# Side-chain choices in a minibinder for NAD(P)H-quinone oxidoreductase subunit J

The target was NAD(P)H-quinone oxidoreductase subunit J from Nostoc punctiforme.

Target sequence: MAEEESKPVPAEKEESLVQAGKVSQWLTENGFDHEFLAPDKNGVEIIKVSADFLLPTATALYAYGFNYLQCQGGIDLGPGQELVSMYHLIKVGDNSDRPEEVRVKVFLPRENPVVPSVYWIWKTADWQERESYDMFGIIYEGHPNLKRLLMPEDWVGWPLRKDYISPDFYELQDAY

Starting binder sequence: GLDIDLSGVEEKSPEELRELYERIKYVIRYEGPDYSEEEMRALYKAFLVYAKNVKAESEKKKESIQRAIELLN

Folding the sequences together gives this model.
Amino acid sequence: MAEEESKPVPAEKEESLVQAGKVSQWLTENGFDHEFLAPDKNGVEIIKVSADFLLPTATALYAYGFNYLQCQGGIDLGPGQELVSMYHLIKVGDNSDRPEEVRVKVFLPRENPVVPSVYWIWKTADWQERESYDMFGIIYEGHPNLKRLLMPEDWVGWPLRKDYISPDFYELQDAY
Amino acid sequence: GLDIDLSGVEEKSPEELRELYERIKYVIRYEGPDYSEEEMRALYKAFLVYAKNVKAESEKKKESIQRAIELLN
């Protein structure tokens, strides 16, 4: 007598559809390659886009109404791990109390982190891409003036990478 | 206003697009006032045509860029 309490989990049908947000569904309907990720704790939709397809996908998002880049920044996933270029996009309108938001993440190889600039879509990316370059070494291809912003022009290294060693650390070692 | 003629961008040769792109970068870098939404759309369409016809390395990438251009129209 076998007791068959367990049922096969019907994972195929529901999980990706339930987890795909409004922006991901729209991008899919319009033929823009991406991967949806779990939303953040506040329910903000997150999508993953390759560097090769960022420009067309970002353009599509602008055309969909995401007219405001609220934040661009770099993320270091740890020593030996990928870097991320992150974009927080908002639909800004006259009467919206709760503007639609989406976060875009582009995962980049640590050794050659190159991604197209979105300056041409949202001018507010100018200094934020320069800051990400300065701090993480992410190259924003096509940016009109990609050079260090916070560190001196001849500075060596990327201060916000998790494996960065500060010059003050070397000075302290040499003190004795 | 833009100090760049952006008409006929989709018909330009790769060499003409490279020259246009360099001029767009120069104008944007040294221009003080913000562009209007219509001016930004025109500049970005020119940049997308440049990316498609000069930079894109695969047909899948070219098709994706073309689809994006059509959304701007």
């Amino acid at each position: 007598m076998a007791e068959e309490e367990s049922k096969p989990v019907p994972a195929e049908k529901e999980e990706s559809l339930v987890q795909a947000g409004k922006v991901s569904q729209w991008l899919t309907e319009n033929g823009f390659d991406h991967e949806f990720l779990a939303p953040d704790k506040n329910g903000v939709e997150i999508i993953k886009v390759s560097a090769d397809f960022l420009l067309p996908t970002a353009t599509a998002l602008y055309a969909y109404g995401f007219n405001y880049l609220q934040c661009q920044g770099g993320i270091d996933l740890g020593p030996g791990q990928e870097l991320v270029s992150m974009y927080h996009l908002i639909k800004v309108g006259d009467n919206s109390d709760r503007p639609e938001e989406v976060r875009v993440k582009v995962f980049l190889p640590r050794e050659n982190p190159v991604v197209p600039s979105v300056y041409w879509i949202w001018k507010t990316a100018d200094w934020q891409e320069r800051e990400s370059y300065d701090m993480f070494g992410i190259i924003y291809e096509g940016h009109p003036n990609l050079k260090r912003l916070l560190m001196p022009e001849d500075w060596v290294g990327w201060p916000l990478r998790k494996d960065y060693i500060s010059p003050d650390f070397y000075e302290l070692q040499d003190a004795y | 206003g833009l100090d760049i003629d952006l008409s006929g961008v989709e018909e330009k040769s790769p060499e003409e697009l490279r020259e246009l792109y360099e001029r767009i970068k120069y104008v944007i870098r040294y221009e003080g006032p913000d562009y209007s939404e219509e001016e930004m759309r025109a500049l970005y369409k020119a940049f997308l045509v440049y990316a498609k016809n000069v930079k894109a390395e695969s047909e899948k990438k070219k098709e994706s860029i073309q689809r994006a251009i059509e959304l701007l129209n």

Binding was never measured; all structures and outcomes here are computational predictions.

## Isoleucine 28 to phenylalanine and lysine 61 to glutamine

Mutating binder isoleucine 28 to phenylalanine and lysine 61 to glutamine greatly improved predicted binding. On helix 1, Phe28 kept isoleucine's contacts with target Tyr119, Trp120 and Pro144, offering them a broader, aromatic surface. On helix 3, Gln61 settled against target Asp52 and Phe53, which lysine had only grazed. Either mutation could have contributed. This variant became the template, the design on which further mutations were made.

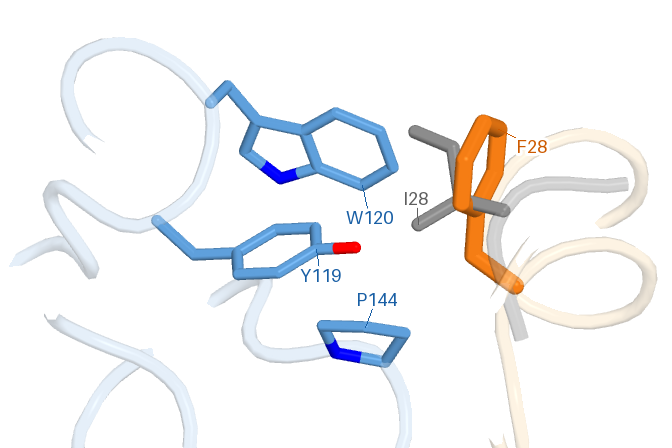
Binder isoleucine 28 (gray) to phenylalanine (orange), with target Tyr119, Trp120 and Pro144 in blue. The close-ups each come from a single predicted structure, whose polar contacts are dashed; only those that persist from model to model count as bonds in the text.

## Glutamine 61 to asparagine

The glutamine 61 to asparagine variant scored far below the template. Glutamine had rested against target Asp52 and Phe53; asparagine retained Phe53 and hydrogen-bonded to the Asp52 backbone. The shorter side chain may have fitted less well despite that bond. Gln61 stayed.

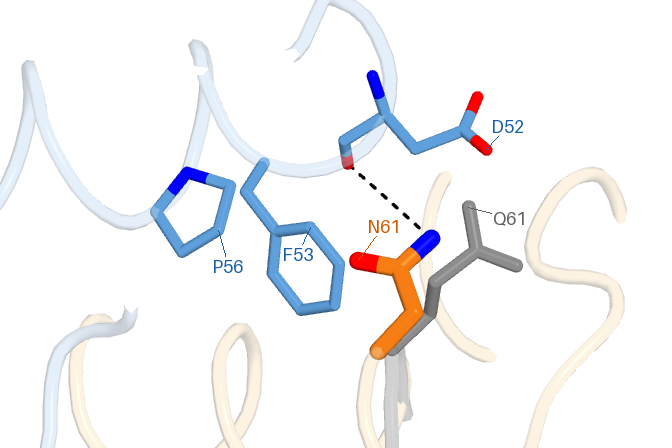
Glutamine 61 to asparagine, with target Asp52, Phe53 and Pro56.

## Isoleucine 24 to valine

Changing isoleucine 24 to valine reduced predicted binding. Both residues touched target Trp120 from helix 1, but valine, a carbon smaller, probably covered less of the indole ring. The template kept Ile24.

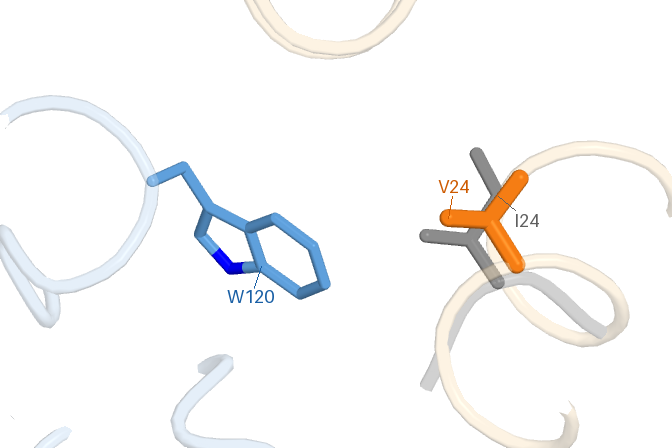
Isoleucine 24 to valine, beside target Trp120.

## Arginine 67 to leucine

With arginine 67 mutated to leucine, the design was predicted to bind much worse. From helix 3, arginine had lain against target Gly31 and Phe32 and hydrogen-bonded to the Gly31 backbone. A leucine side chain cannot donate that bond, though this variant could not be placed reliably on the target, leaving its contacts unknown. It was dropped.

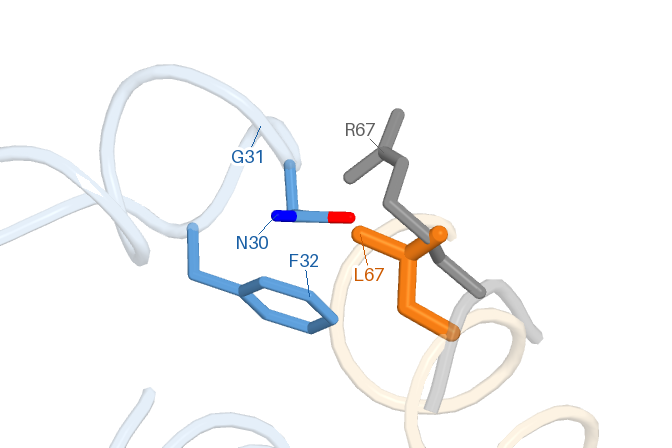
Arginine 67 to leucine, overlaid on the template's pose, with target Asn30, Gly31 and Phe32.

## Arginine 67 to threonine

Arginine 67 to threonine was far inferior by the score. Threonine still touched target Phe32 but lost both the packing and the hydrogen bond at Gly31. Together with the leucine result, this suggested that the position needed reach as well as a hydrogen-bond donor. Arg67 remained.

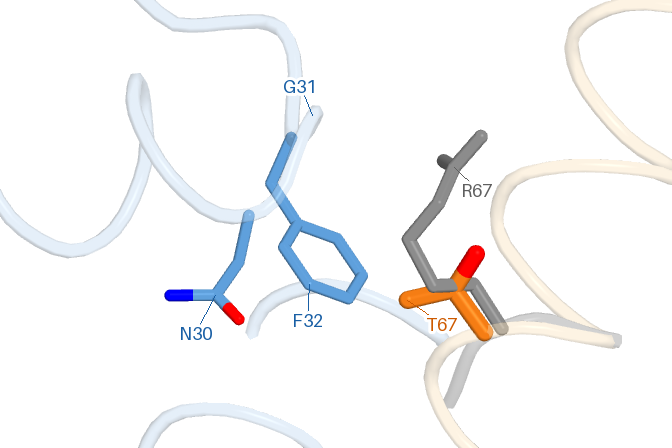
Arginine 67 to threonine, with target Asn30, Gly31 and Phe32.

## Phenylalanine 47 to methionine

The phenylalanine 47 to methionine variant scored above the template and replaced it. On helix 2, phenylalanine had contacted target Leu55 and Trp120, whereas methionine met only Trp120. Binder Leu48 also lost touch with target Leu55. A flexible side chain may have fitted more comfortably than a rigid ring, but the contacts alone did not explain the gain.

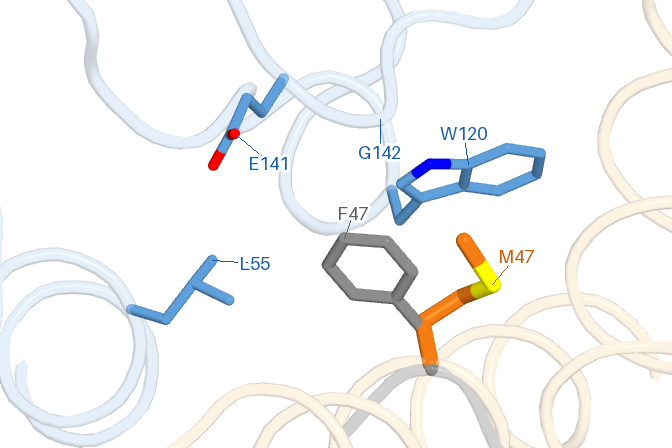
Phenylalanine 47 to methionine, with target Leu55, Trp120, Glu141 and Gly142.

## Isoleucine 65 to leucine

Mutating isoleucine 65 to leucine left predicted binding essentially unchanged. Both isomers leaned on target Pro56 from helix 3, so branching seemed unimportant here. Elsewhere, binder Tyr35 and Leu48 gained contacts with target Lys123 and Leu55, respectively, while binder Tyr21 lost target Gly142 and binder Gln61 lost a hydrogen bond to the target's Asp52 backbone. Ile65 was retained.

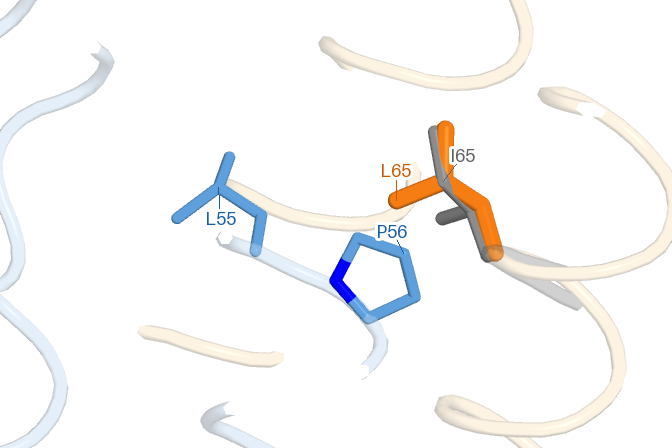
Isoleucine 65 to leucine, beside target Leu55 and Pro56.

## Lysine 25 to isoleucine and leucine 43 to valine

Together, lysine 25 to isoleucine and leucine 43 to valine were expected to help binding. On helix 1, Ile25 kept lysine's contacts with target Gly142 and Pro144, without the charge. On helix 2, Val43 met target Trp120, whereas leucine had made no consistent target contact. Binder Arg29 also gained packing against target Pro144 and a hydrogen bond to its backbone, while binder Tyr21 lost target Gly142. The mutations' effects could not be separated, and both entered the template.

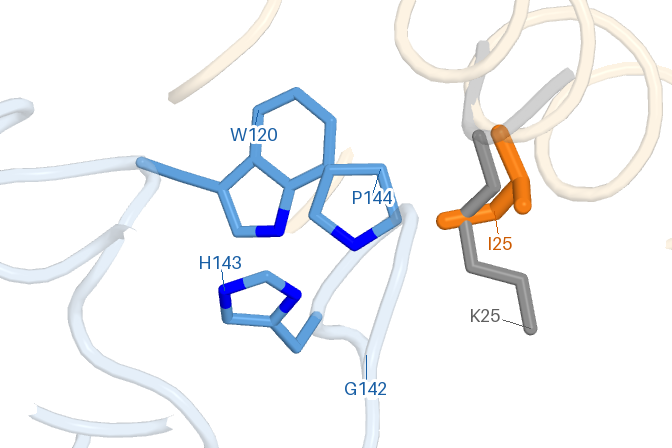
Lysine 25 to isoleucine, with target Trp120, Gly142, His143 and Pro144.

## Valine 43 to leucine and alanine 68 to tyrosine

Combining valine 43 to leucine with alanine 68 to tyrosine sharply reduced predicted binding. In the template, Val43 touched target Trp120, and Ala68 on helix 3 nestled among target Phe32, Pro56 and Thr59. The variant yielded no trustworthy bound arrangement. Crowding by tyrosine was plausible, since earlier templates had accommodated Leu43, but neither mutation was tested alone. Neither was kept.

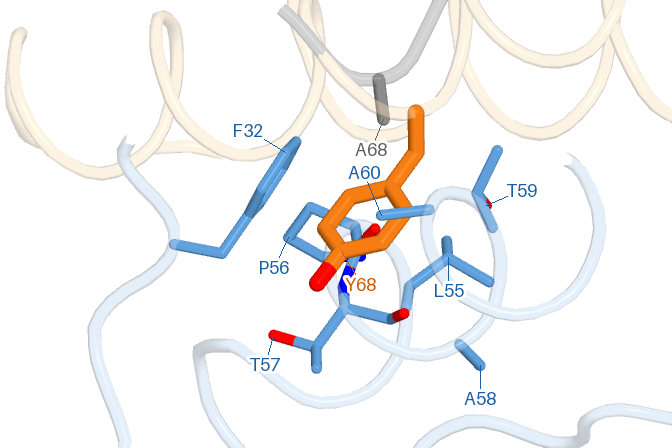
Alanine 68 to tyrosine, overlaid on the template's pose, with target residues including Phe32, Pro56 and Thr59.

## Serine 64 to isoleucine

Serine 64 to isoleucine scored far below the template. The small serine on helix 3 had fitted against target Phe53 and Pro56; with isoleucine, the binder's placement became uncertain. A nonpolar side chain that branches next to the backbone may have been awkward in this space. Ser64 stayed.

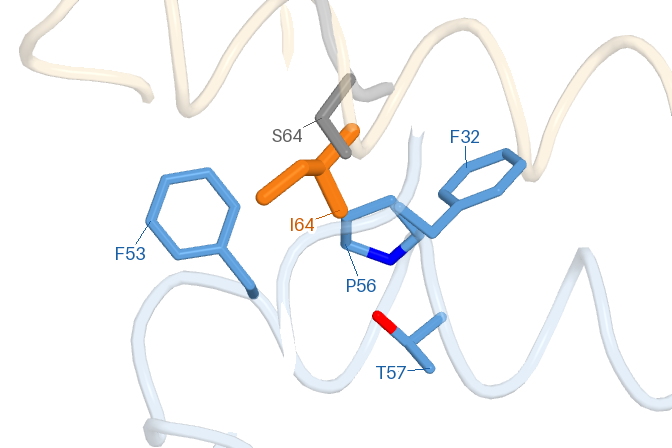
Serine 64 to isoleucine, overlaid on the template's pose, with target Phe32, Phe53, Pro56 and Thr57.

## Isoleucine 65 to serine

Changing isoleucine 65 to serine was expected to hurt binding severely. Serine only brushed target Pro56, probably leaving bare a nonpolar surface that isoleucine or leucine could cover. Binder Ala68 and Leu72 also lost target Phe32 and Tyr62, respectively, although binder Leu48 and Leu71 gained target Thr59 and Ala63. The template kept Ile65.

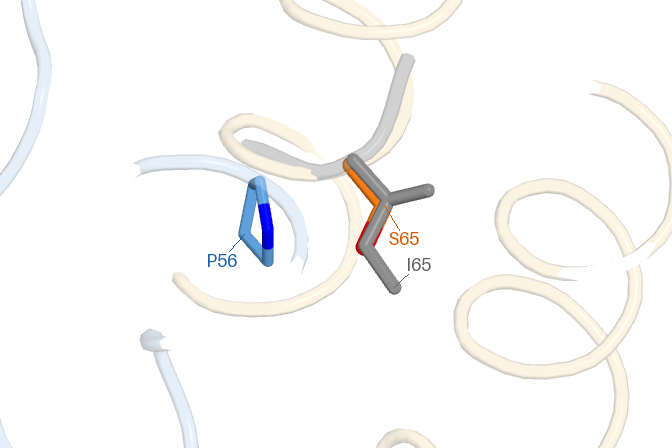
Isoleucine 65 to serine, beside target Pro56.

## Phenylalanine 28 to valine

The phenylalanine 28 to valine variant was predicted to bind worse. Valine contacted the same target residues, Tyr119, Trp120 and Pro144, but presumably covered them less fully than an aromatic ring. A new hydrogen bond from the binder's Pro33 backbone to target Lys123, and contact between binder Met40 and target Trp120, did not compensate. Phe28 remained.

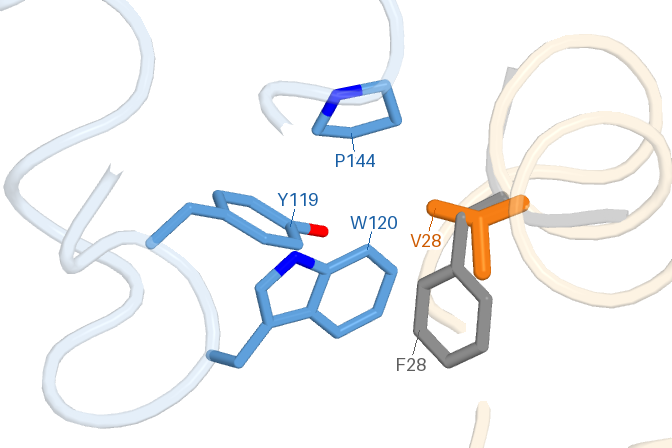
Phenylalanine 28 to valine, with target Tyr119, Trp120 and Pro144.

## Tyrosine 44 to leucine

Tyrosine 44 to leucine was superior by the score and joined the template. On helix 2, leucine preserved the packing against target Trp120 and Ile121 but gave up tyrosine's contact and hydrogen bond with Thr59. Binder Met40 exchanged target Lys123 for Trp120, while binder Tyr35 picked up Lys123. Burying a hydroxyl costs it its interactions with water, so the lost bond may have been worth little.

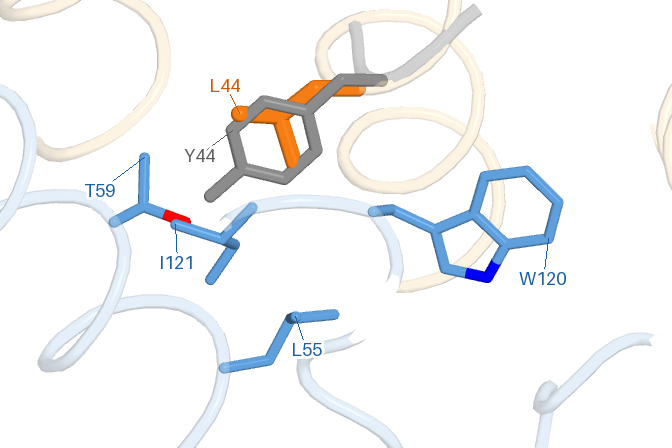
Tyrosine 44 to leucine, with target Leu55, Thr59, Trp120 and Ile121.

## Tyrosine 35 to valine and glutamate 63 to lysine

A variant pairing tyrosine 35 to valine with glutamate 63 to lysine scored about level with the template. In a binder loop, Tyr35 had rested on target Lys123, which valine scarcely reached. Position 63 on helix 3 made no lasting target contact with either charge. Both positions appeared peripheral, and neither mutation was adopted.

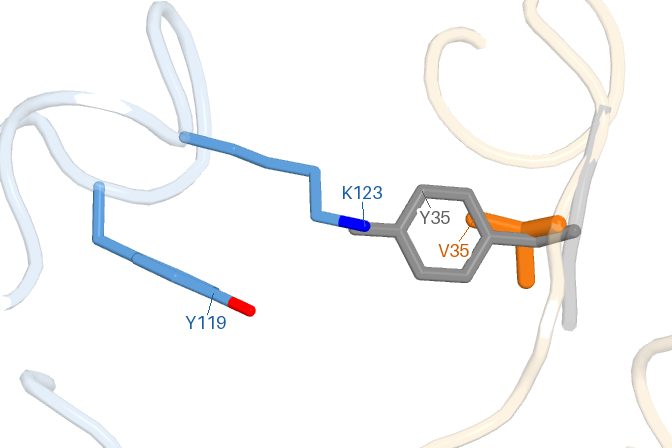
Tyrosine 35 to valine, with target Tyr119 and Lys123.

## Serine 64 to asparagine

After mutation of serine 64 to asparagine, predicted binding was about the same. Asparagine kept serine's contacts with target Phe53 and Pro56, adding Phe32 and a hydrogen bond to the Asp33 backbone, without evident benefit. Binder Leu71 gained target Ala63, while binder Leu72 lost target Tyr62. Since a larger polar residue fitted, isoleucine's problem was more likely shape or polarity than size alone. Ser64 was retained.

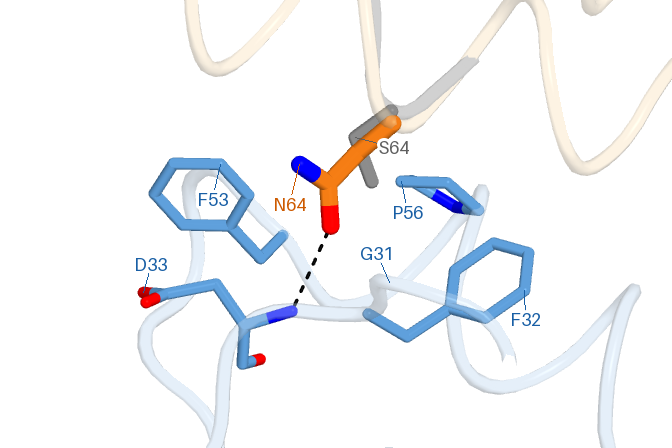
Serine 64 to asparagine, with target Gly31, Phe32, Asp33, Phe53 and Pro56.

## The final design and the target's preferences

The best design overall was the template carrying Ile25, Phe28, Val43, Leu44, Met47 and Gln61. It scored far above the starting binder, and its interface was predicted with confidence.

Final binder sequence: GLDIDLSGVEEKSPEELRELYERIIYVFRYEGPDYSEEEMRAVLKAMLVYAKNVKAESEKQKESIQRAIELLN

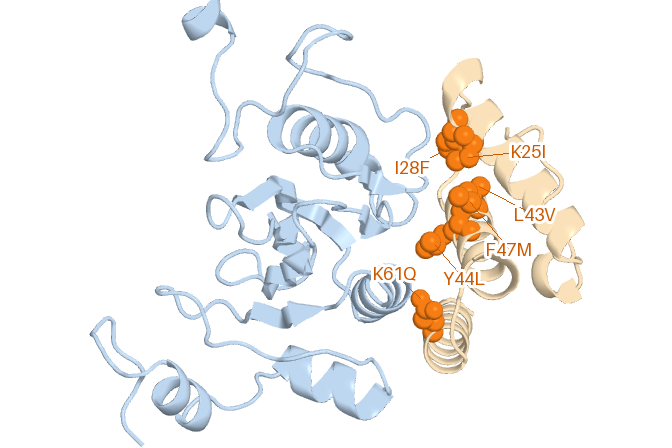
The final complex, with the target pale blue, the binder pale orange and side chains that differ from the start as orange spheres.

Around target Trp120, the predictions favored a nonpolar cluster from binder helices 1 and 2: Ile24, Ile25, Phe28, Met40, Val43, Leu44 and Met47. Size preferences were local. Isoleucine at 24 and phenylalanine at 28 scored above valine, whereas leucine at 44 and methionine at 47 scored above the original aromatic residues.

Along binder helix 3, they favored glutamine's longer amide side chain at 61 beside target Asp52 and Phe53, serine or asparagine at 64, and isoleucine or leucine at 65 over target Pro56. Arginine was preferred at 67, where it reached the target's Gly31 backbone.

The largest predicted losses all involved this helix. They argued against shortening Gln61, placing isoleucine at 64, making 65 small and polar, or trading Arg67 for a shorter residue. Less certainly, they also argued against a bulky side chain at 68.